User: A threonine on one helix of the YhcU family protein from Pontibacillus sits encircled by the side chains of a designed minibinder. How does the interface fit around it?

Target: MKIVTASTPEQQEYVRSTVRYFYNNLFPCFFSSSYINDLHNLEVLQVTHIEDFTLKEIMEITAALQTLQSILECLIDGAHILEYKQAFQNNQRILEKHFIHFPFRCEDFQKINPTDYNLFMSQPENKWLI

Starting binder: MEELRKYLEEVLNELLDEDDEEINEVLIEYFNYVMEHYKDVEEDLKKFASEEAIEKFAKKKAKNYAKSLIKMKEALKKAKQ

In silico complex, binder last:
């Protein structure tokens, strides 16, 4: 018998912490603070329903978030979004299949915002991303 | 792909506990899922991405998957307590 078919609180918290990493560390590299507030108000990456997910579902969500995170981290390091477009779109669909909103075009991440880039790089945990 | 798989296998093997086959089975299932997911992403990348872009992505993904394997074991151990 499998130990657990439902997700655990620790797996749920890992997803929540990943969402916080998007908002606190990734989005500021691409978007103004005002726009990030709009994303929050539009419930982008909202996961209040996370406790309803099975183990298989949370594995799929985690993998998709990690792929999108890895793409955005590559962009911060100077890669071009168009090289990752198919992976971006496929993993976006995975999140939206589970009602986790990620309503971006890949073009929304074409350029690092210089103002927010300077703020992002001043944070101790982010200085290693470039 | 082979370097990513080798790295994650090393991480998985360090997480396996001979005294807890039920946890090991879940970790192996998750590892296999992660490797199949990466295969799909790699296929997407190979259509359009340069070798440099693929390598950069693989490094980022390896770190993120390793973290998820570790957290999965921690969560499964807590669930059994």
């Amino acid at each position: 018998m499998k130990i657990v078919t439902a997700s655990t609180p620790e797996q749920q918290e890992y997803v929540r912490s990943t969402v916080r990493y998007f908002y606190n560390n990734l989005f500021p590299c691409f978007f103004s603070s005002s726009y990030i507030n709009d994303l929050h108000n539009l419930e982008v990456l909202q996961v209040t329903h996370i406790e309803d997910f099975t183990l298989k579902e949370i594995m799929e969500i985690t993998a998709a978030l990690q792929t999108l995170q890895s793409i955005l981290e590559c962009l911060i390091d100077g890669a071009h979004i168009l090289e990752y477009k198919q992976a971006f779109q496929n993993n976006q669909r995975i999140l939206e299949k589970h009602f986790i909103h990620f309503p971006f075009r890949c073009e929304d991440f074409q350029k690092i915002n210089p103002t927010d880039y300077n703020l992002f790089m001043s944070q101790p945990e982010n200085k290693w991303l470039i | 792909m082979e370097e990513l798989r080798k790295y994650l296998e090393e991480v998985l093997n360090e997480l396996l506990d001979e005294d807890d086959e039920e946890i090991n089975e879940v970790l192996i299932e998750y590892f296999n899922y992660v490797m199949e997911h990466y295969k799909d992403v790699e296929e997407d990348l190979k259509k359009f991405a340069s070798e440099e872009a693929i390598e950069k992505f693989a490094k980022k993904k390896a770190k993120n998957y390793a973290k998820s394997l570790i957290k999965m074991k921690e969560a499964l151990k807590k669930a059994k307590q």

Advisor: That is the target's T67, met by the binder's H37 and V41 from helix 2 and F57 and K61 from helix 3. The site stretches from target E10 and Y14, past M59, to D77, E83 and Y84. All structures and binding effects here come from computation, not experiment.

User: What does A79Y do at the end of the binder's helix 3?

Advisor: It is predicted to be neutral. Alanine only grazes the target's T8, while tyrosine rests against P9, an edge contact that seems to add little.

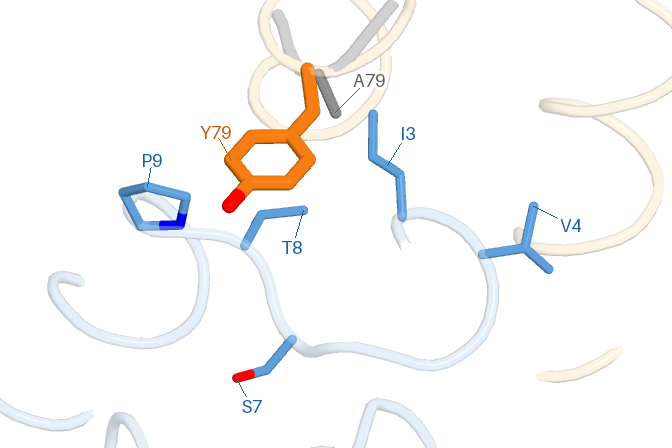
A79Y, with the old side chain gray, the new one orange and target residues, including T8 and P9, blue. Throughout, dashed lines are the polar contacts of just the one model drawn; a bond that most other predictions lack is treated as absent in the text.

User: And S68G with A75S, on the same helix?

Advisor: Computed binding holds steady. Glycine gives up serine's packing against target Y14 and its hydrogen bond to Q66, so these look dispensable. The new S75 touches target E10 as alanine does.

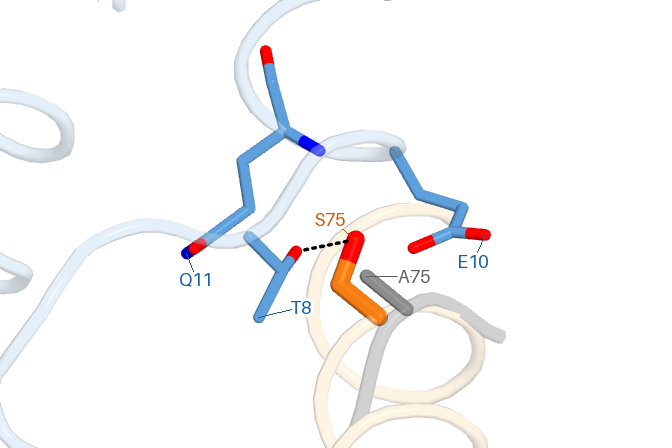
A75S beside the target's T8, E10 and Q11.

User: What about D44F in helix 2 with A53E in helix 3?

Advisor: This mutant is predicted to destabilize the complex severely, and it cannot be placed reliably. Originally, binder D44 hydrogen-bonds to target N90, and binder A53 nestles against target E83 and Y84. Losing that bond or putting an acid beside E83 could each be responsible.

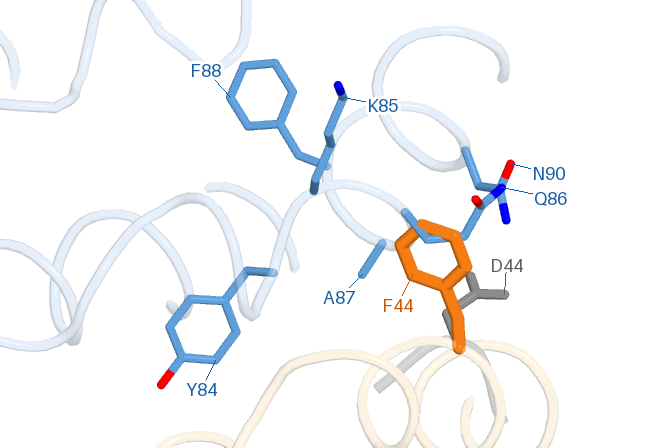
D44F laid onto the earlier design's pose, near target Q86, A87 and N90.

User: How do I23V and L45K fare in helix 2?

Advisor: Computed binding goes down sharply, leaving the binder's position uncertain. Its I23 only brushes target I3, whereas its L45 lies against target Y84. A charge at that hydrophobic contact is the likelier cause, though neither mutation is tested alone.

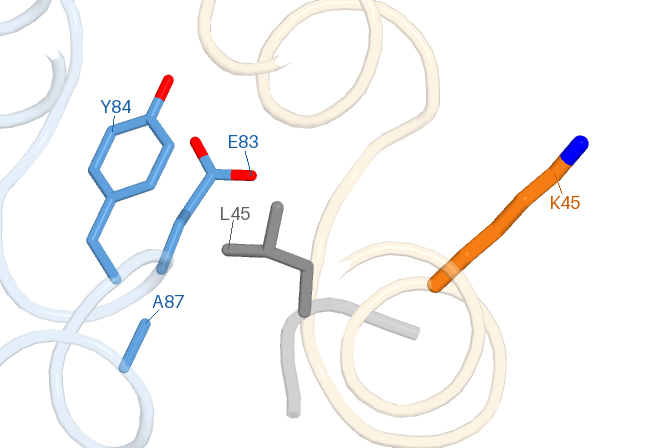
L45K overlaid on the earlier design's pose, with target E83, Y84 and A87.

User: What happens with K71F in helix 3?

Advisor: The modelled interface is about as good as before. Both side chains lean on the target's Y14, and lysine's hydrocarbon stem apparently serves as well as a ring.

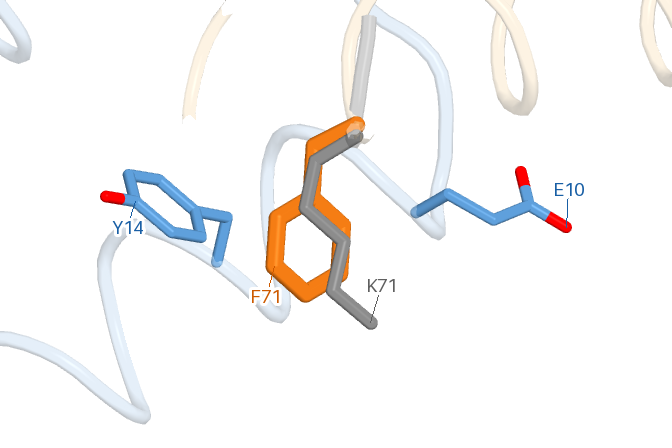
K71F next to the target's E10 and Y14.

User: And Y30V with L45W, both in helix 2?

Advisor: The pair is expected to hurt badly, and no dependable bound arrangement emerges. Valine may be too short to replace tyrosine against target M59, or tryptophan too bulky for leucine's place against target Y84.

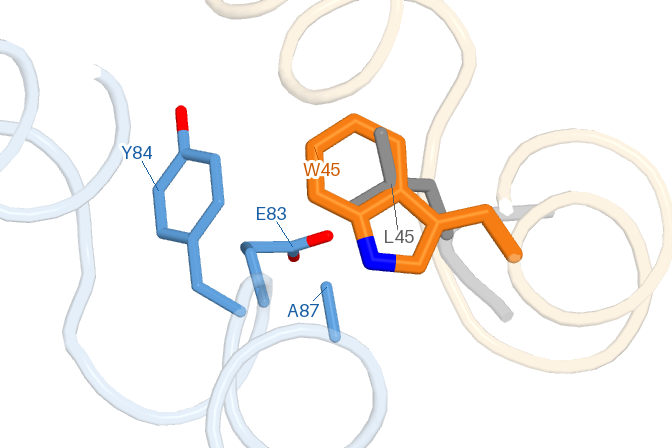
L45W with the target's E83, Y84 and A87.

User: What does K60Y do in helix 3?

Advisor: Computed binding goes up greatly, making this the best design so far. Lysine lies along target S70 and E73 and forms a salt bridge with D77. Tyrosine keeps that packing, extends it to C74 and D77, and hydrogen-bonds to D77, while binder K56 takes over the salt bridge. Broader coverage with the acid still paired plausibly explains the gain.

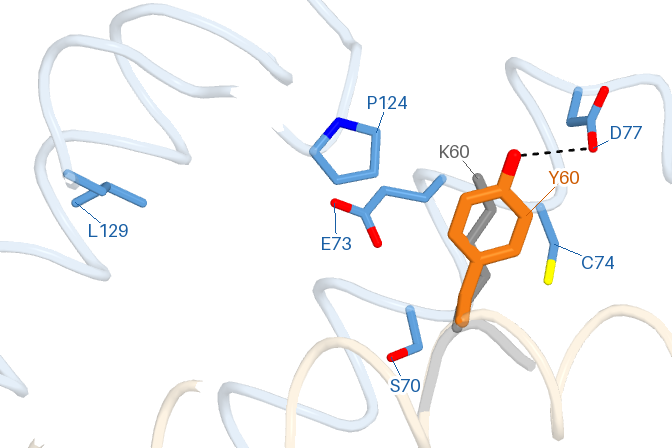
K60Y among the target's S70, E73, C74 and D77.

User: With Y60 kept, what about A49Y in the loop and K61H in helix 3?

Advisor: The modelled interface deteriorates. Alanine touches target E83, but tyrosine finds no lasting partner, and binder S50 loses its backbone hydrogen bond to E83. Histidine rests on target Q66 without lysine's hydrogen bonds to T67 and the A63 backbone. Either mutation could be at fault.

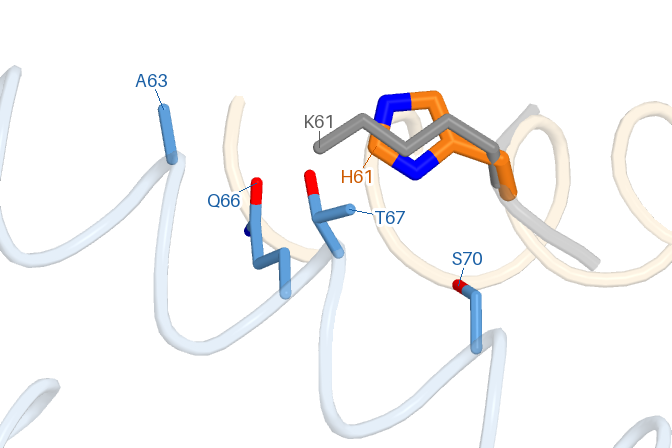
K61H near the target's A63, Q66 and T67.

User: And N64S with A75K, along helix 3?

Advisor: Together they are predicted to be strongly deleterious. Binder N64 hydrogen-bonds to target Q66, Q69, S70 and E73; the shorter serine abandons that network and touches target W128. Position 75 still meets target E10, so the lost network is the more probable cause.

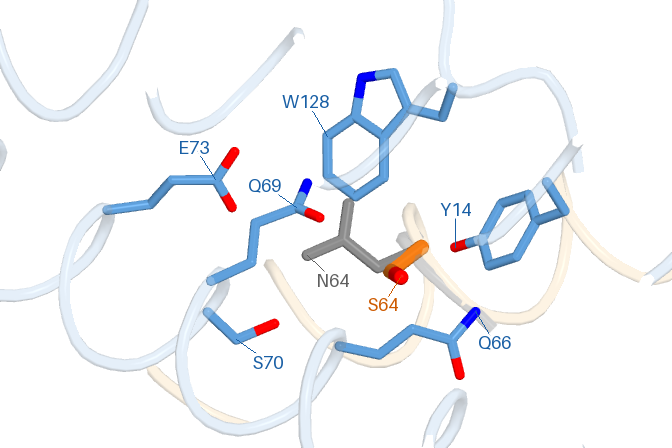
N64S with the target's Q66, Q69, S70, E73 and W128.

User: What if Y60K restores the binder's lysine while K61A shortens its neighbor?

Advisor: The modelled interface improves, and this becomes the best design so far. Binder K60 reclaims the salt bridge to target D77 from binder K56. Alanine merely grazes target S70, dropping the bonds to A63 and T67, but binder Y65 now hydrogen-bonds to T67 and lies against target Q66. Only K61A separates this mutant from the start, which suggests that the long, charged side chain fits poorly here despite its hydrogen bonds.

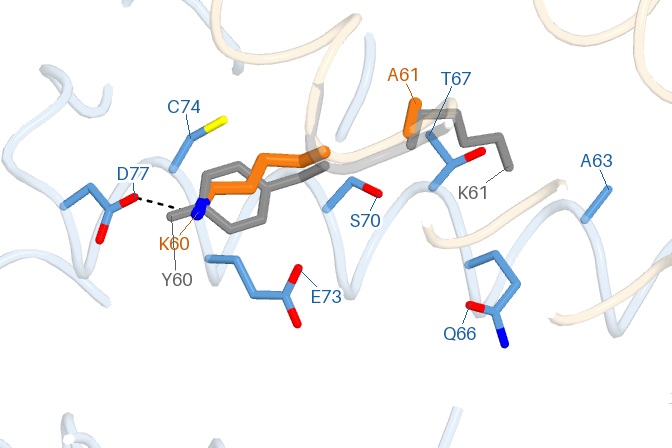
Y60K and K61A beside the target's T67, S70, E73 and D77.

User: Building on that, what do S50D in the loop and K63Y in helix 3 do?

Advisor: They are predicted to be neutral. Serine's hydrogen bonds to target E83 give way to a like charge close by, and the contacts do not explain why that is tolerated. Binder position 63 has no persistent target contact either way.

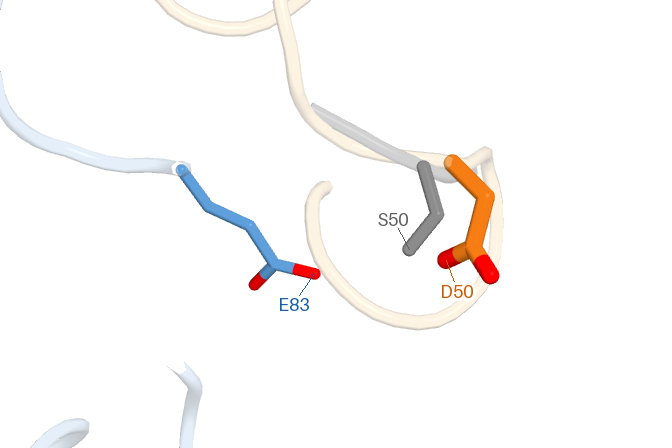
S50D next to the target's E83.

User: How about A49V in the loop with K60G in helix 3?

Advisor: Computed binding goes down. Valine reaches target Y84 as well as E83, but binder S50 and A53 lose their hydrogen bonds to those residues. Glycine forfeits the salt bridge to target D77 and nearly all of lysine's packing, and may also loosen the helix. Both sites could contribute.

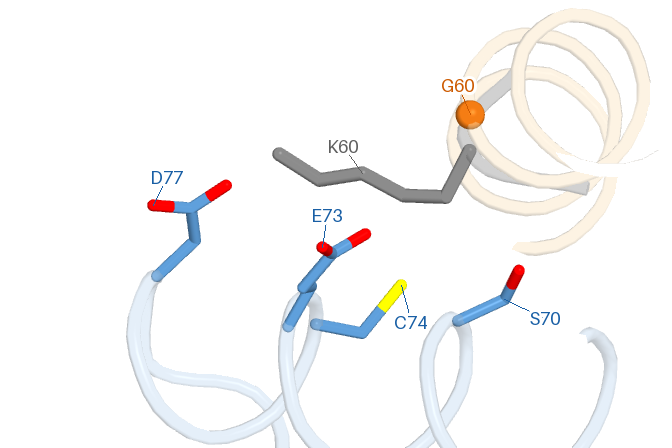
K60G with the target's S70, E73, C74 and D77.

User: And H37Y with K47S, in helix 2?

Advisor: This mutant is expected to hurt. Tyrosine keeps histidine's hydrogen bond to target N91 and adds packing with A64 and I94, but loses the bond to T67, while binder Y33 slips off target A63. Binder K47 only skims target Q86, so the larger ring seems the likelier problem.

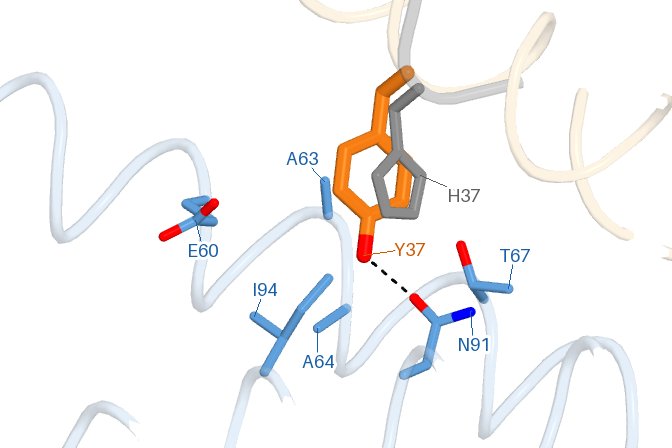
H37Y among the target's A63, A64, T67, N91 and I94.

User: What does the charge reversal E25K do in helix 2?

Advisor: Computed binding is essentially unchanged. Neither side chain stays in touch with the target, which probably explains the indifference.

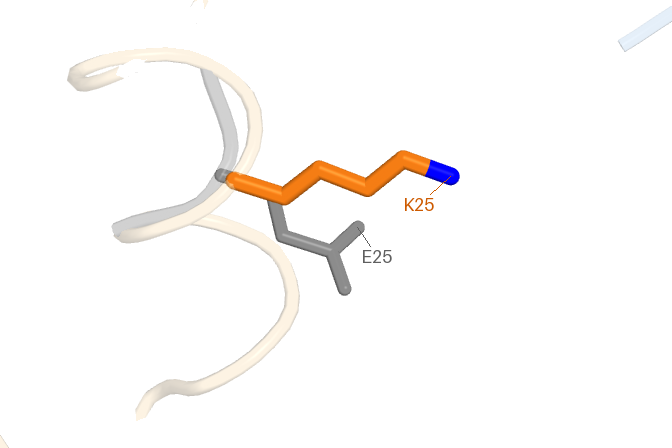
E25K, with no target residue near enough to draw.

User: What about K60L and Y65T, in helix 3?

Advisor: The predicted effect is neutral. Leucine retains lysine's packing and adds target L129, while binder K56 picks up the salt bridge to target D77. Threonine loses tyrosine's hydrogen bond to target T67, but binder Y30 gains one to target Q66. Gains and losses may cancel.

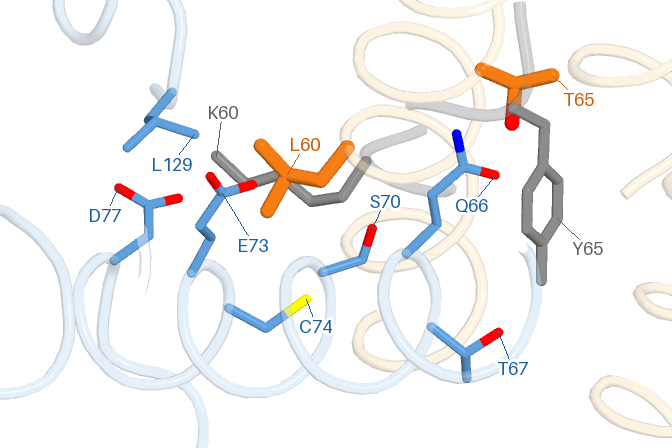
K60L and Y65T near the target's Q66, T67, D77 and L129.

User: And H37R in helix 2 with A61Y in helix 3?

Advisor: They are predicted to destabilize the complex greatly. Arginine finds no steady partner, losing histidine's bonds to target T67 and N91. Tyrosine presses on T67, which binder V41 no longer touches. Lost bonds and crowding are both plausible causes.

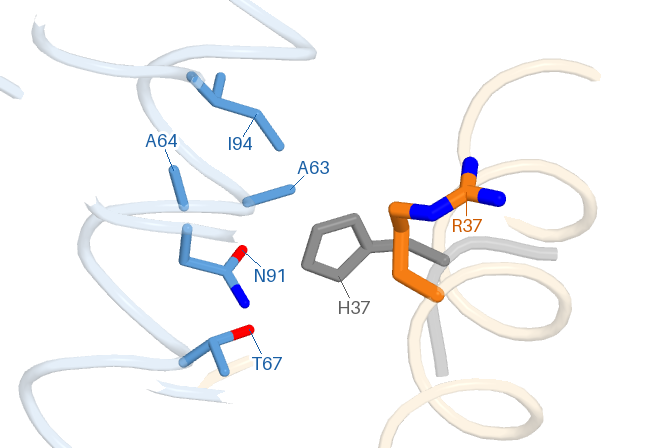
H37R with the target's A63, T67 and N91.

User: Which design comes out best overall?

Advisor: The one carrying only K61A, since K60Y is reversed along the way. Its computed binding is far above that of the start, and its interface is modelled with confidence.

Final binder: MEELRKYLEEVLNELLDEDDEEINEVLIEYFNYVMEHYKDVEEDLKKFASEEAIEKFAKKAAKNYAKSLIKMKEALKKAKQ

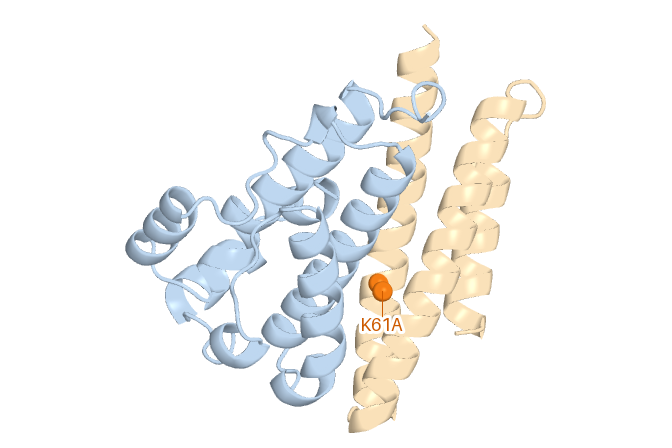
The final complex, with the target pale blue, the binder pale orange and the K61A side chain as orange spheres.

User: So what does this target want from a binder?

Advisor: Around the target's T67, the predictions favor a small side chain at binder position 61, with V41 and F57 packing nearby and H37 hydrogen-bonding to both T67 and target N91. Binder position 60 seems to need enough length to cover target S70, E73 and C74. Lysine, tyrosine and leucine each do so in their own settings, with a binder lysine at 56 or 60 pairing with target D77.

On the weaker evidence of paired mutations, the predictions also favor keeping the binder's polar N64 and D44 for hydrogen bonds, Y30 against target M59, and L45 and the small A53 beside target Y84. They argue against glycine at 60, bulkier residues at 37 or 61, and charge or extra bulk at 45. Binder positions 25, 63, 68, 71 and 79 appear tolerant of the changes tried.